# Nanobody mutants against an Alcaligenaceae antibiotic biosynthesis monooxygenase

Target sequence: MFVNLIYFPEIKKGKEEAFLAWFDESNRRLSSFPGFVRRTLLEPVSAGQYVGLIEHASKKTFMDMHHSPTQAELRMLGRSIFDGEPDPQFYEIVRGV

Starting nanobody, numbered sequentially along the chain: QVQLVESGGGLVQAGGSLRLSCAASGSISSIDIAGWYRQAPGKQRELVAAITSSGTTNYADSVKGRFTISRDNAKNTVYLQMNSLKPGDTAVYYCNLLKWEWYIYKNYWGQGTQVTVSS

This is the structural model for those sequences.
Amino acid sequence: MFVNLIYFPEIKKGKEEAFLAWFDESNRRLSSFPGFVRRTLLEPVSAGQYVGLIEHASKKTFMDMHHSPTQAELRMLGRSIFDGEPDPQFYEIVRGV
Amino acid sequence: QVQLVESGGGLVQAGGSLRLSCAASGSISSIDIAGWYRQAPGKQRELVAAITSSGTTNYADSVKGRFTISRDNAKNTVYLQMNSLKPGDTAVYYCNLLKWEWYIYKNYWGQGTQVTVSS
């Protein structure tokens, strides 16, 4: 199981509602890709940044989605929402239920 | 590293046209997103137009129907055709490329080209 934790930069002033809608639209468009498991948005409990938790069956299925035209369009639309760029961190699940 | 050089800016009368070019020092075929941004004095930089590697485009509402972004991978160049120019389009225009490198997306920016639209 392949995991991407996306650390979102500061959201531009007045754009939080647009960010939430953009993440929901991303979920809708990306959930049909082979190997999709789950997409979750994490809000910080204290000081911090939003984190996207993306789970895929494998690195290959994730990278096929990540480099797709669909993902590129969503990334392009997201650039009007952030002050900076999302920071993806990649993991393999080695233990779990 | 990718170096970007913008050209084609200048002074033009309202209603006129300009074509901006952004020449890259390397291949742009691997570029995820190419775009043009602008910044007027005292204002924040804003997106004008963007184009994905597959050719899908996005435009600011203020320029839709007047501006066209395109890319020529053989020439490693991104273009912005600006028609029906208005004084409100006066700004420094910056080229931007988003490239996938080593598990991250990296931004490359040009130094900007001035566009001035006189009434």

All structures and binding outcomes here were computed, and none was checked by experiment.

## CDR2 and CDR3 along the target's Met76 helix

The first mutant, T52L+N58I, was predicted to bind worse than the starting design, which remained the incumbent. In CDR2, Thr52 had rested against target Ala72 and Met76, and Asn58 against the same methionine. The mutant could not be placed reliably, so its contacts offered no explanation, and neither mutation could be singled out.

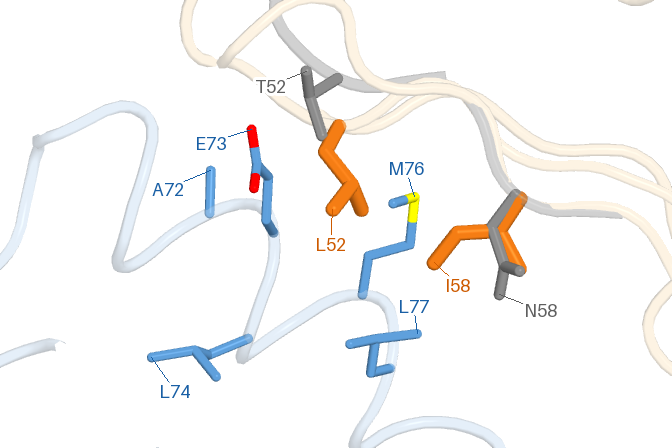
T52L+N58I laid onto the incumbent's pose near target Ala72 and Met76, with old side chains gray, new ones orange and target residues blue. These views use one predicted model apiece and draw its polar contacts as dashes; some don't hold up in repeat predictions, and the text doesn't count them.

T52G+N96H was predicted to reduce affinity relative to the incumbent. Glycine removed the side chain that met target Ala72 and Met76, while histidine replaced a CDR3 asparagine that had hydrogen-bonded to target Arg79. Either change could have mattered, but no dependable model of the complex emerged.

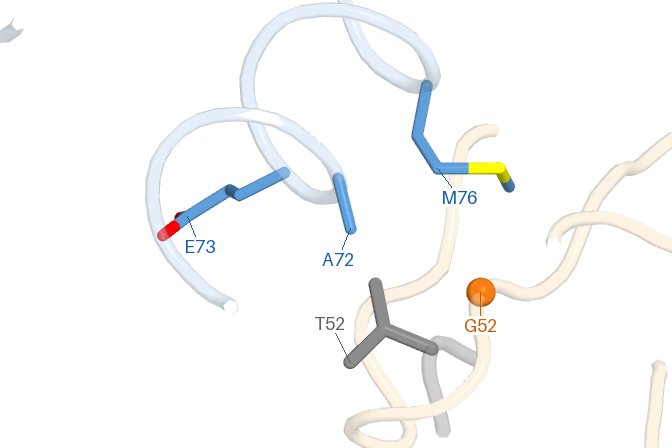
T52G beside target Ala72, Glu73 and Met76.

For N58L+L98Y, the prediction in a word was better, and this mutant became the incumbent. Leu58 reached target Leu77 as well as Met76. Tyr98 lay against target Arg75 and Arg79, which the old leucine had only grazed. Leucine suits a hydrophobic patch, and an aromatic ring can lie along arginine side chains, so either mutation may have helped. The gain came despite the loss of binder Asp32's salt bridge to target Arg75 and of some CDR3 packing on target Met63 and Phe90.

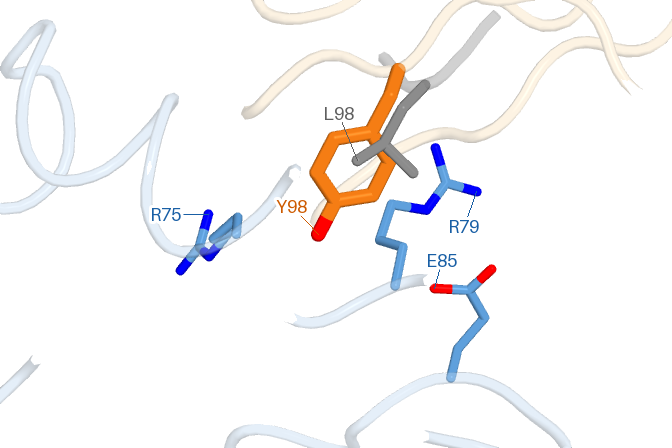
L98Y among target Arg75, Arg79 and Glu85.

## CDR3 around target His66, Arg75 and Phe90

What Y103L did was leave predicted affinity about unchanged, and it was not kept. In the incumbent, Tyr103 touched only target Phe90, whereas leucine also reached target Phe2 and Met63. An aliphatic side chain seemed acceptable in this hydrophobic patch, although the wider contact brought no clear benefit.

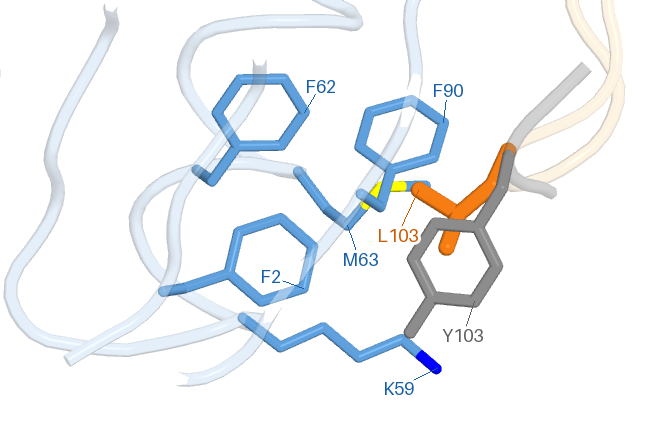
Y103L near target Phe2, Met63 and Phe90.

With W100P, the complex was predicted to form more readily, and the mutation was carried forward. Trp100 had hydrogen-bonded to target His66 and packed against His66, His67, Ala72 and Arg75; proline kept only His67. Elsewhere, binder Ile31, Tyr37 and Thr56 picked up target His67, Arg79 and Met76, respectively, although Thr56 lost its hydrogen bond to target Glu73. A compact, rigid residue may have shaped the loop so that the rest of the binder could settle closer.

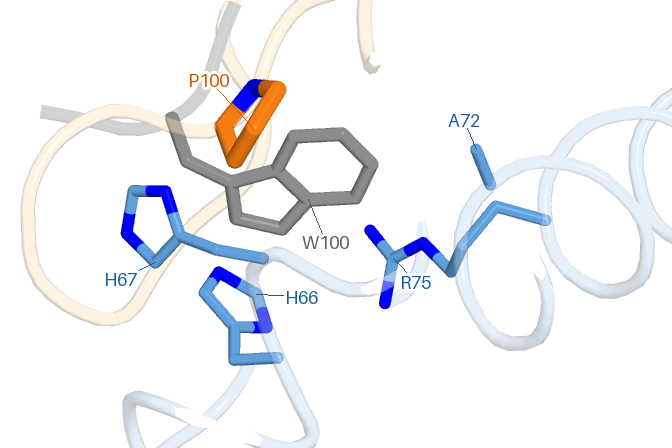
W100P beside target His66, His67, Ala72 and Arg75.

Carrying Y98W+Y105N, the binder was expected to attach far less firmly, so the incumbent stood. Tyr98 had been hydrogen-bonding to target Arg75 and Glu85 while packing on both and on Arg79, and Tyr105 had leaned on target His66 and Arg75. The mutant had no trustworthy placement. Tryptophan lacks tyrosine's hydroxyl and asparagine lacks its ring, so both mutations were possible causes.

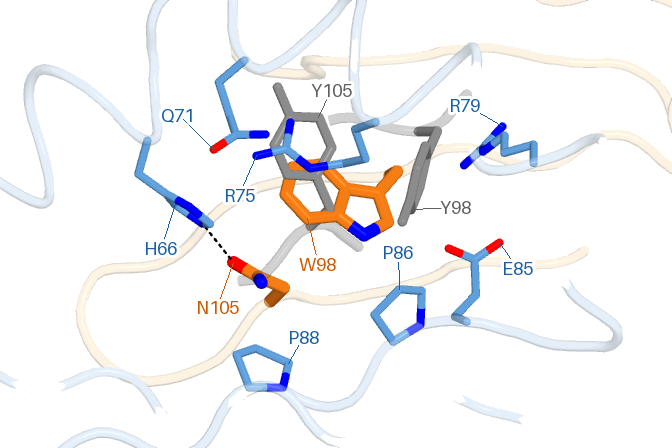
Y98W+Y105N near target His66, Arg75, Arg79 and Glu85.

With P100H+Y105A in place, the binder was predicted to bind far worse, and the pair was dropped. Histidine removed the backbone constraint of the proline beside target His67, and alanine removed the ring that had covered target His66 and Arg75. The bound arrangement was uncertain, but this was another large predicted loss in which position 105 gave up its aromatic ring, suggesting that the ring mattered.

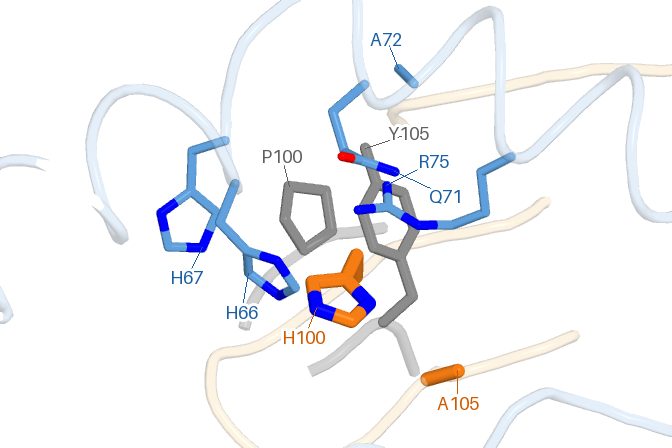
P100H+Y105A near target His66, His67 and Arg75.

Compared with the incumbent, Y103K+N107F was predicted to reduce affinity sharply and was discarded. By this stage Tyr103 sat among target Phe2, Lys59, Phe62, Met63 and Phe90, with a hydrogen bond to Lys59 and a backbone one to His66. Binder Asn107 hydrogen-bonded to target Arg79 and Glu85. The mutant gave no reliable complex, but lysine would have brought positive charge into a largely hydrophobic site beside another lysine, and phenylalanine's side chain could not have replaced asparagine's hydrogen bonds.

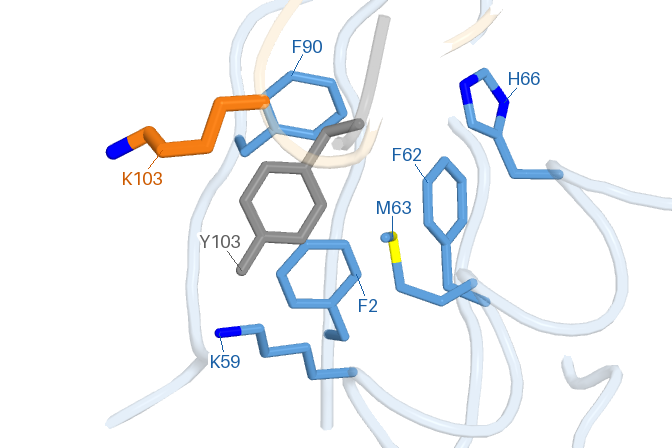
Y103K laid onto the incumbent's pose among target Phe2, Lys59, Phe62, Met63 and Phe90.

The one-word prediction for Y103H+I104V was worse, and neither mutation was retained. Of the tyrosine's partners, His103 kept only target Phe90. Ile104 had packed on target Pro88 and Phe90 and made a backbone hydrogen bond to His66, whereas valine made no consistent contact. The smaller pair appeared to fill the site poorly, and a restored hydrogen bond from binder Thr56 to target Glu73 did not compensate.

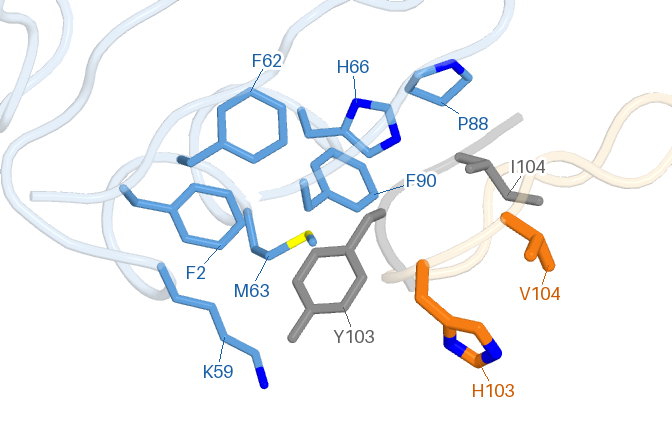
Y103H+I104V near target Met63, His66, Pro88 and Phe90.

The effect of I104L was to keep modelled affinity roughly unchanged, so isoleucine stayed. Leucine still touched target Pro88 but gave up Phe90 and the backbone hydrogen bond to His66. Those contacts of position 104 therefore seemed dispensable.

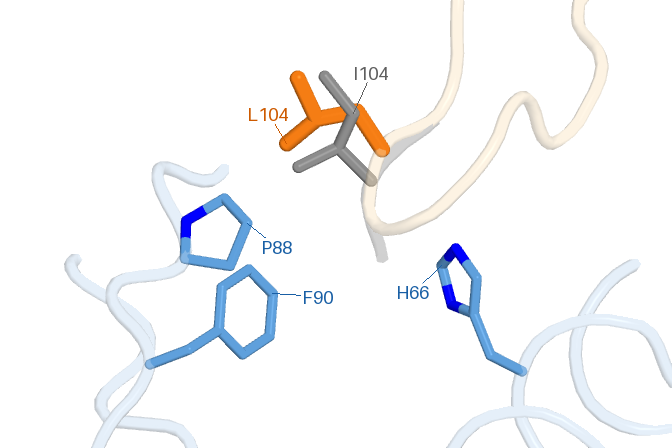
I104L beside target His66, Pro88 and Phe90.

Upon Y103L+Y105W, the complex was expected to form more readily, making this the new incumbent. Leu103 lost the tyrosine's contacts with target Lys59 but kept Phe2, Phe62, Met63, Phe90 and the backbone bond to His66. Trp105 added target Ala72 to His66 and Arg75. Binder Trp102 gained target Met63, while binder Tyr37 and Tyr98 shed some packing and Ile104 lost its backbone bond. The earlier neutral result for Y103L pointed toward the larger ring at 105, but it came from a different background and did not settle the credit.

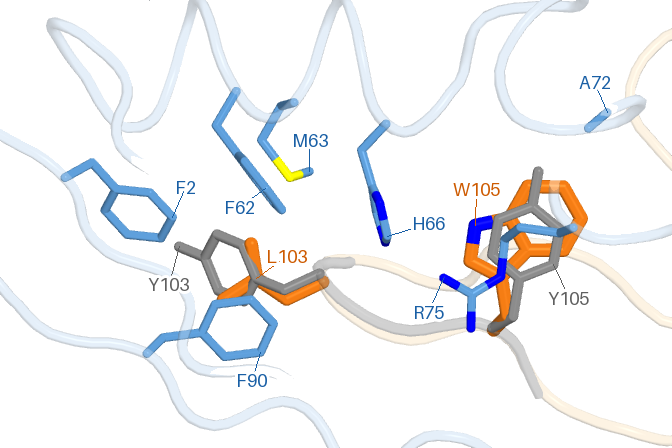
Y103L+Y105W among target Phe2, Phe62, His66, Ala72, Arg75 and Phe90.

## The CDR3 tip at target Met63 and His67

Carrying T56S+W102G, the binder was predicted to attach more firmly, and both mutations were kept. Ser56 in CDR2 stayed on target Glu73 but no longer touched Met76. Gly102 gave up target Met63 and retained a backbone hydrogen bond to His67. Meanwhile, binder Ile31, Leu103 and Ile104 gained target Pro69, Lys59 and Phe90, respectively. Trimming one or both side chains may have let other residues seat better.

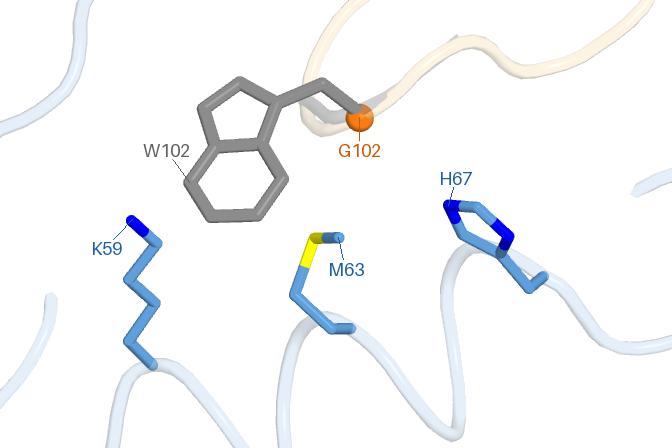
W102G near target Lys59, Met63 and His67.

With G102F in place, the binder was expected to bind worse, and glycine stayed. Phenylalanine restored packing on target Met63 and preserved the backbone bond to His67, so the contacts alone did not explain the decline. Together with the previous mutant, the result suggested that this part of the loop benefited more from glycine's small size or backbone freedom than from aromatic packing.

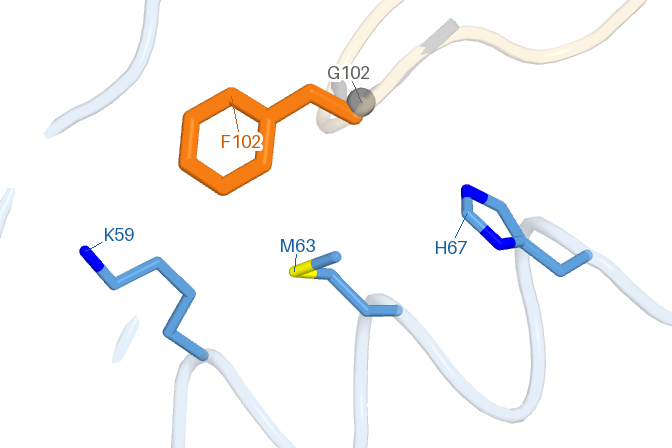
G102F near target Lys59, Met63 and His67.

Against the incumbent, P100Y+L103I was predicted to reduce affinity greatly and was set aside. Tyr100 added target His66 to the proline's His67 contact. Ile103, however, held only target Met63 and Phe90, losing Phe2, Lys59, Phe62 and the backbone bond to His66. Binder Gly102 also lost its bond to target His67, and Trp105 came away from target His66. Removing the proline, or branching close to the backbone at 103, may have distorted the whole loop.

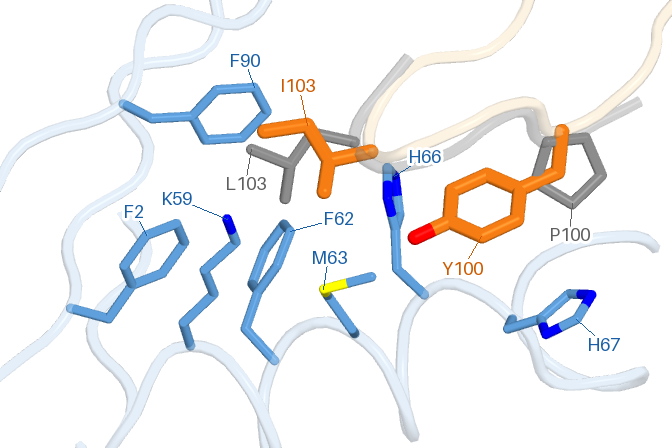
P100Y+L103I among target Phe2, Phe62, Met63, His66, His67 and Phe90.

## CDR1 and the other loops, from target Ala72 to Phe90

Summed up briefly, the prediction for I33S was far worse, and the incumbent held. Ile33 in CDR1 had packed against target Ala72, Arg75 and Met76, whereas serine scarcely reached Met76. This single mutation suggested that the helix face needed hydrophobic cover, which a small polar side chain could not supply.

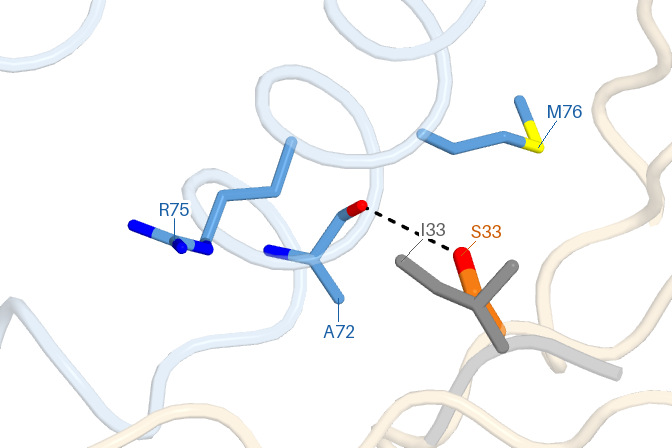
I33S facing target Ala72, Arg75 and Met76.

What S56R+I104V did was leave predicted affinity about level, and it was not adopted. Arg56 kept the contact with target Glu73 and added a salt bridge to it, while Val104 touched target Phe90 as isoleucine had. The salt bridge may have barely repaid the cost of ordering and desolvating arginine, or the two mutations may have offset each other.

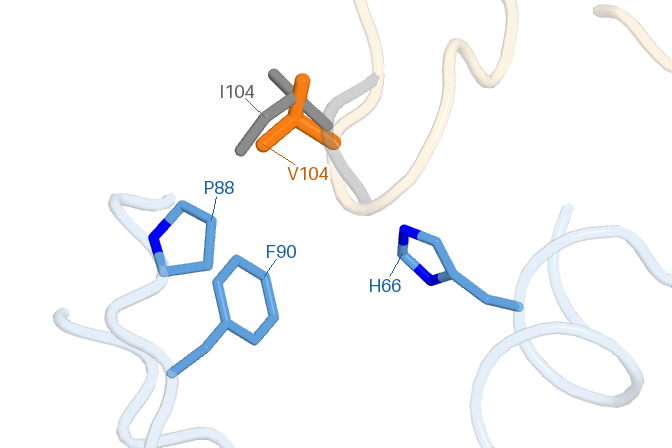
I104V beside target His66, Pro88 and Phe90.

With I33V, the complex was predicted to form more readily, and the mutation was kept. Valine retained target Ala72 and Met76 but no longer touched Arg75. In CDR2, Thr52 gained packing on target Glu73 and Ser56 gained a hydrogen bond to it. Valine perhaps preserved the hydrophobic contact that serine lacked while letting CDR2 approach more closely than isoleucine allowed.

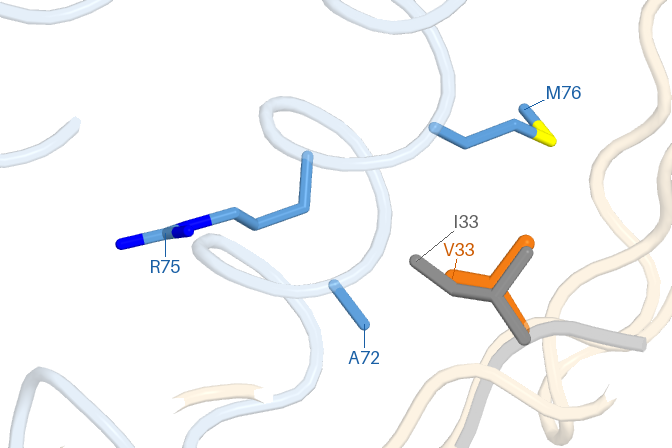
I33V facing target Ala72, Arg75 and Met76.

## The whole interface

The best design carried I33V+T56S+N58L+L98Y+W100P+W102G+Y103L+Y105W. It was predicted to bind far better than the start, and its interface was modelled with confidence.

Final sequence: QVQLVESGGGLVQAGGSLRLSCAASGSISSIDVAGWYRQAPGKQRELVAAITSSGSTLYADSVKGRFTISRDNAKNTVYLQMNSLKPGDTAVYYCNLYKPEGLIWKNYWGQGTQVTVSS

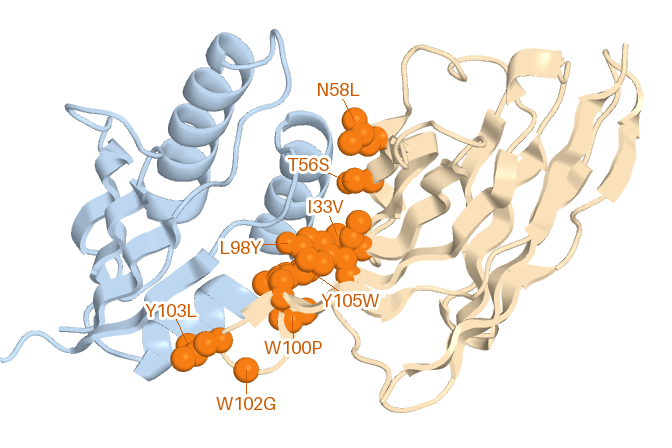
The final complex, with the target pale blue, the binder pale orange and side chains that differ from the start as orange spheres.

Along the target helix bearing Ala72, Met76 and Leu77, the predictions favored modest hydrophobic cover from binder Val33, Ala50 and Leu58, with Thr52 and Ser56 meeting target Glu73. The target's charged Arg75, Arg79 and Glu85 were matched by neutral hydrogen-bonding side chains: binder Tyr37, Asn96, Tyr98 and Asn107.

In CDR3, the predictions favored Leu103 against target Phe2, Phe62, Met63 and Phe90, a large aromatic residue at 105 across target His66 and Arg75, and compact Pro100 and Gly102 beside target His67. Position 104 appeared more tolerant of aliphatic swaps.

The clearest things to avoid were serine at 33 and phenylalanine at 102. On the less certain evidence of paired mutations, the predictions also disfavored losing the ring at 105, putting lysine, histidine or isoleucine at 103, and replacing binder Thr52, Asn96, Tyr98, Pro100 or Asn107.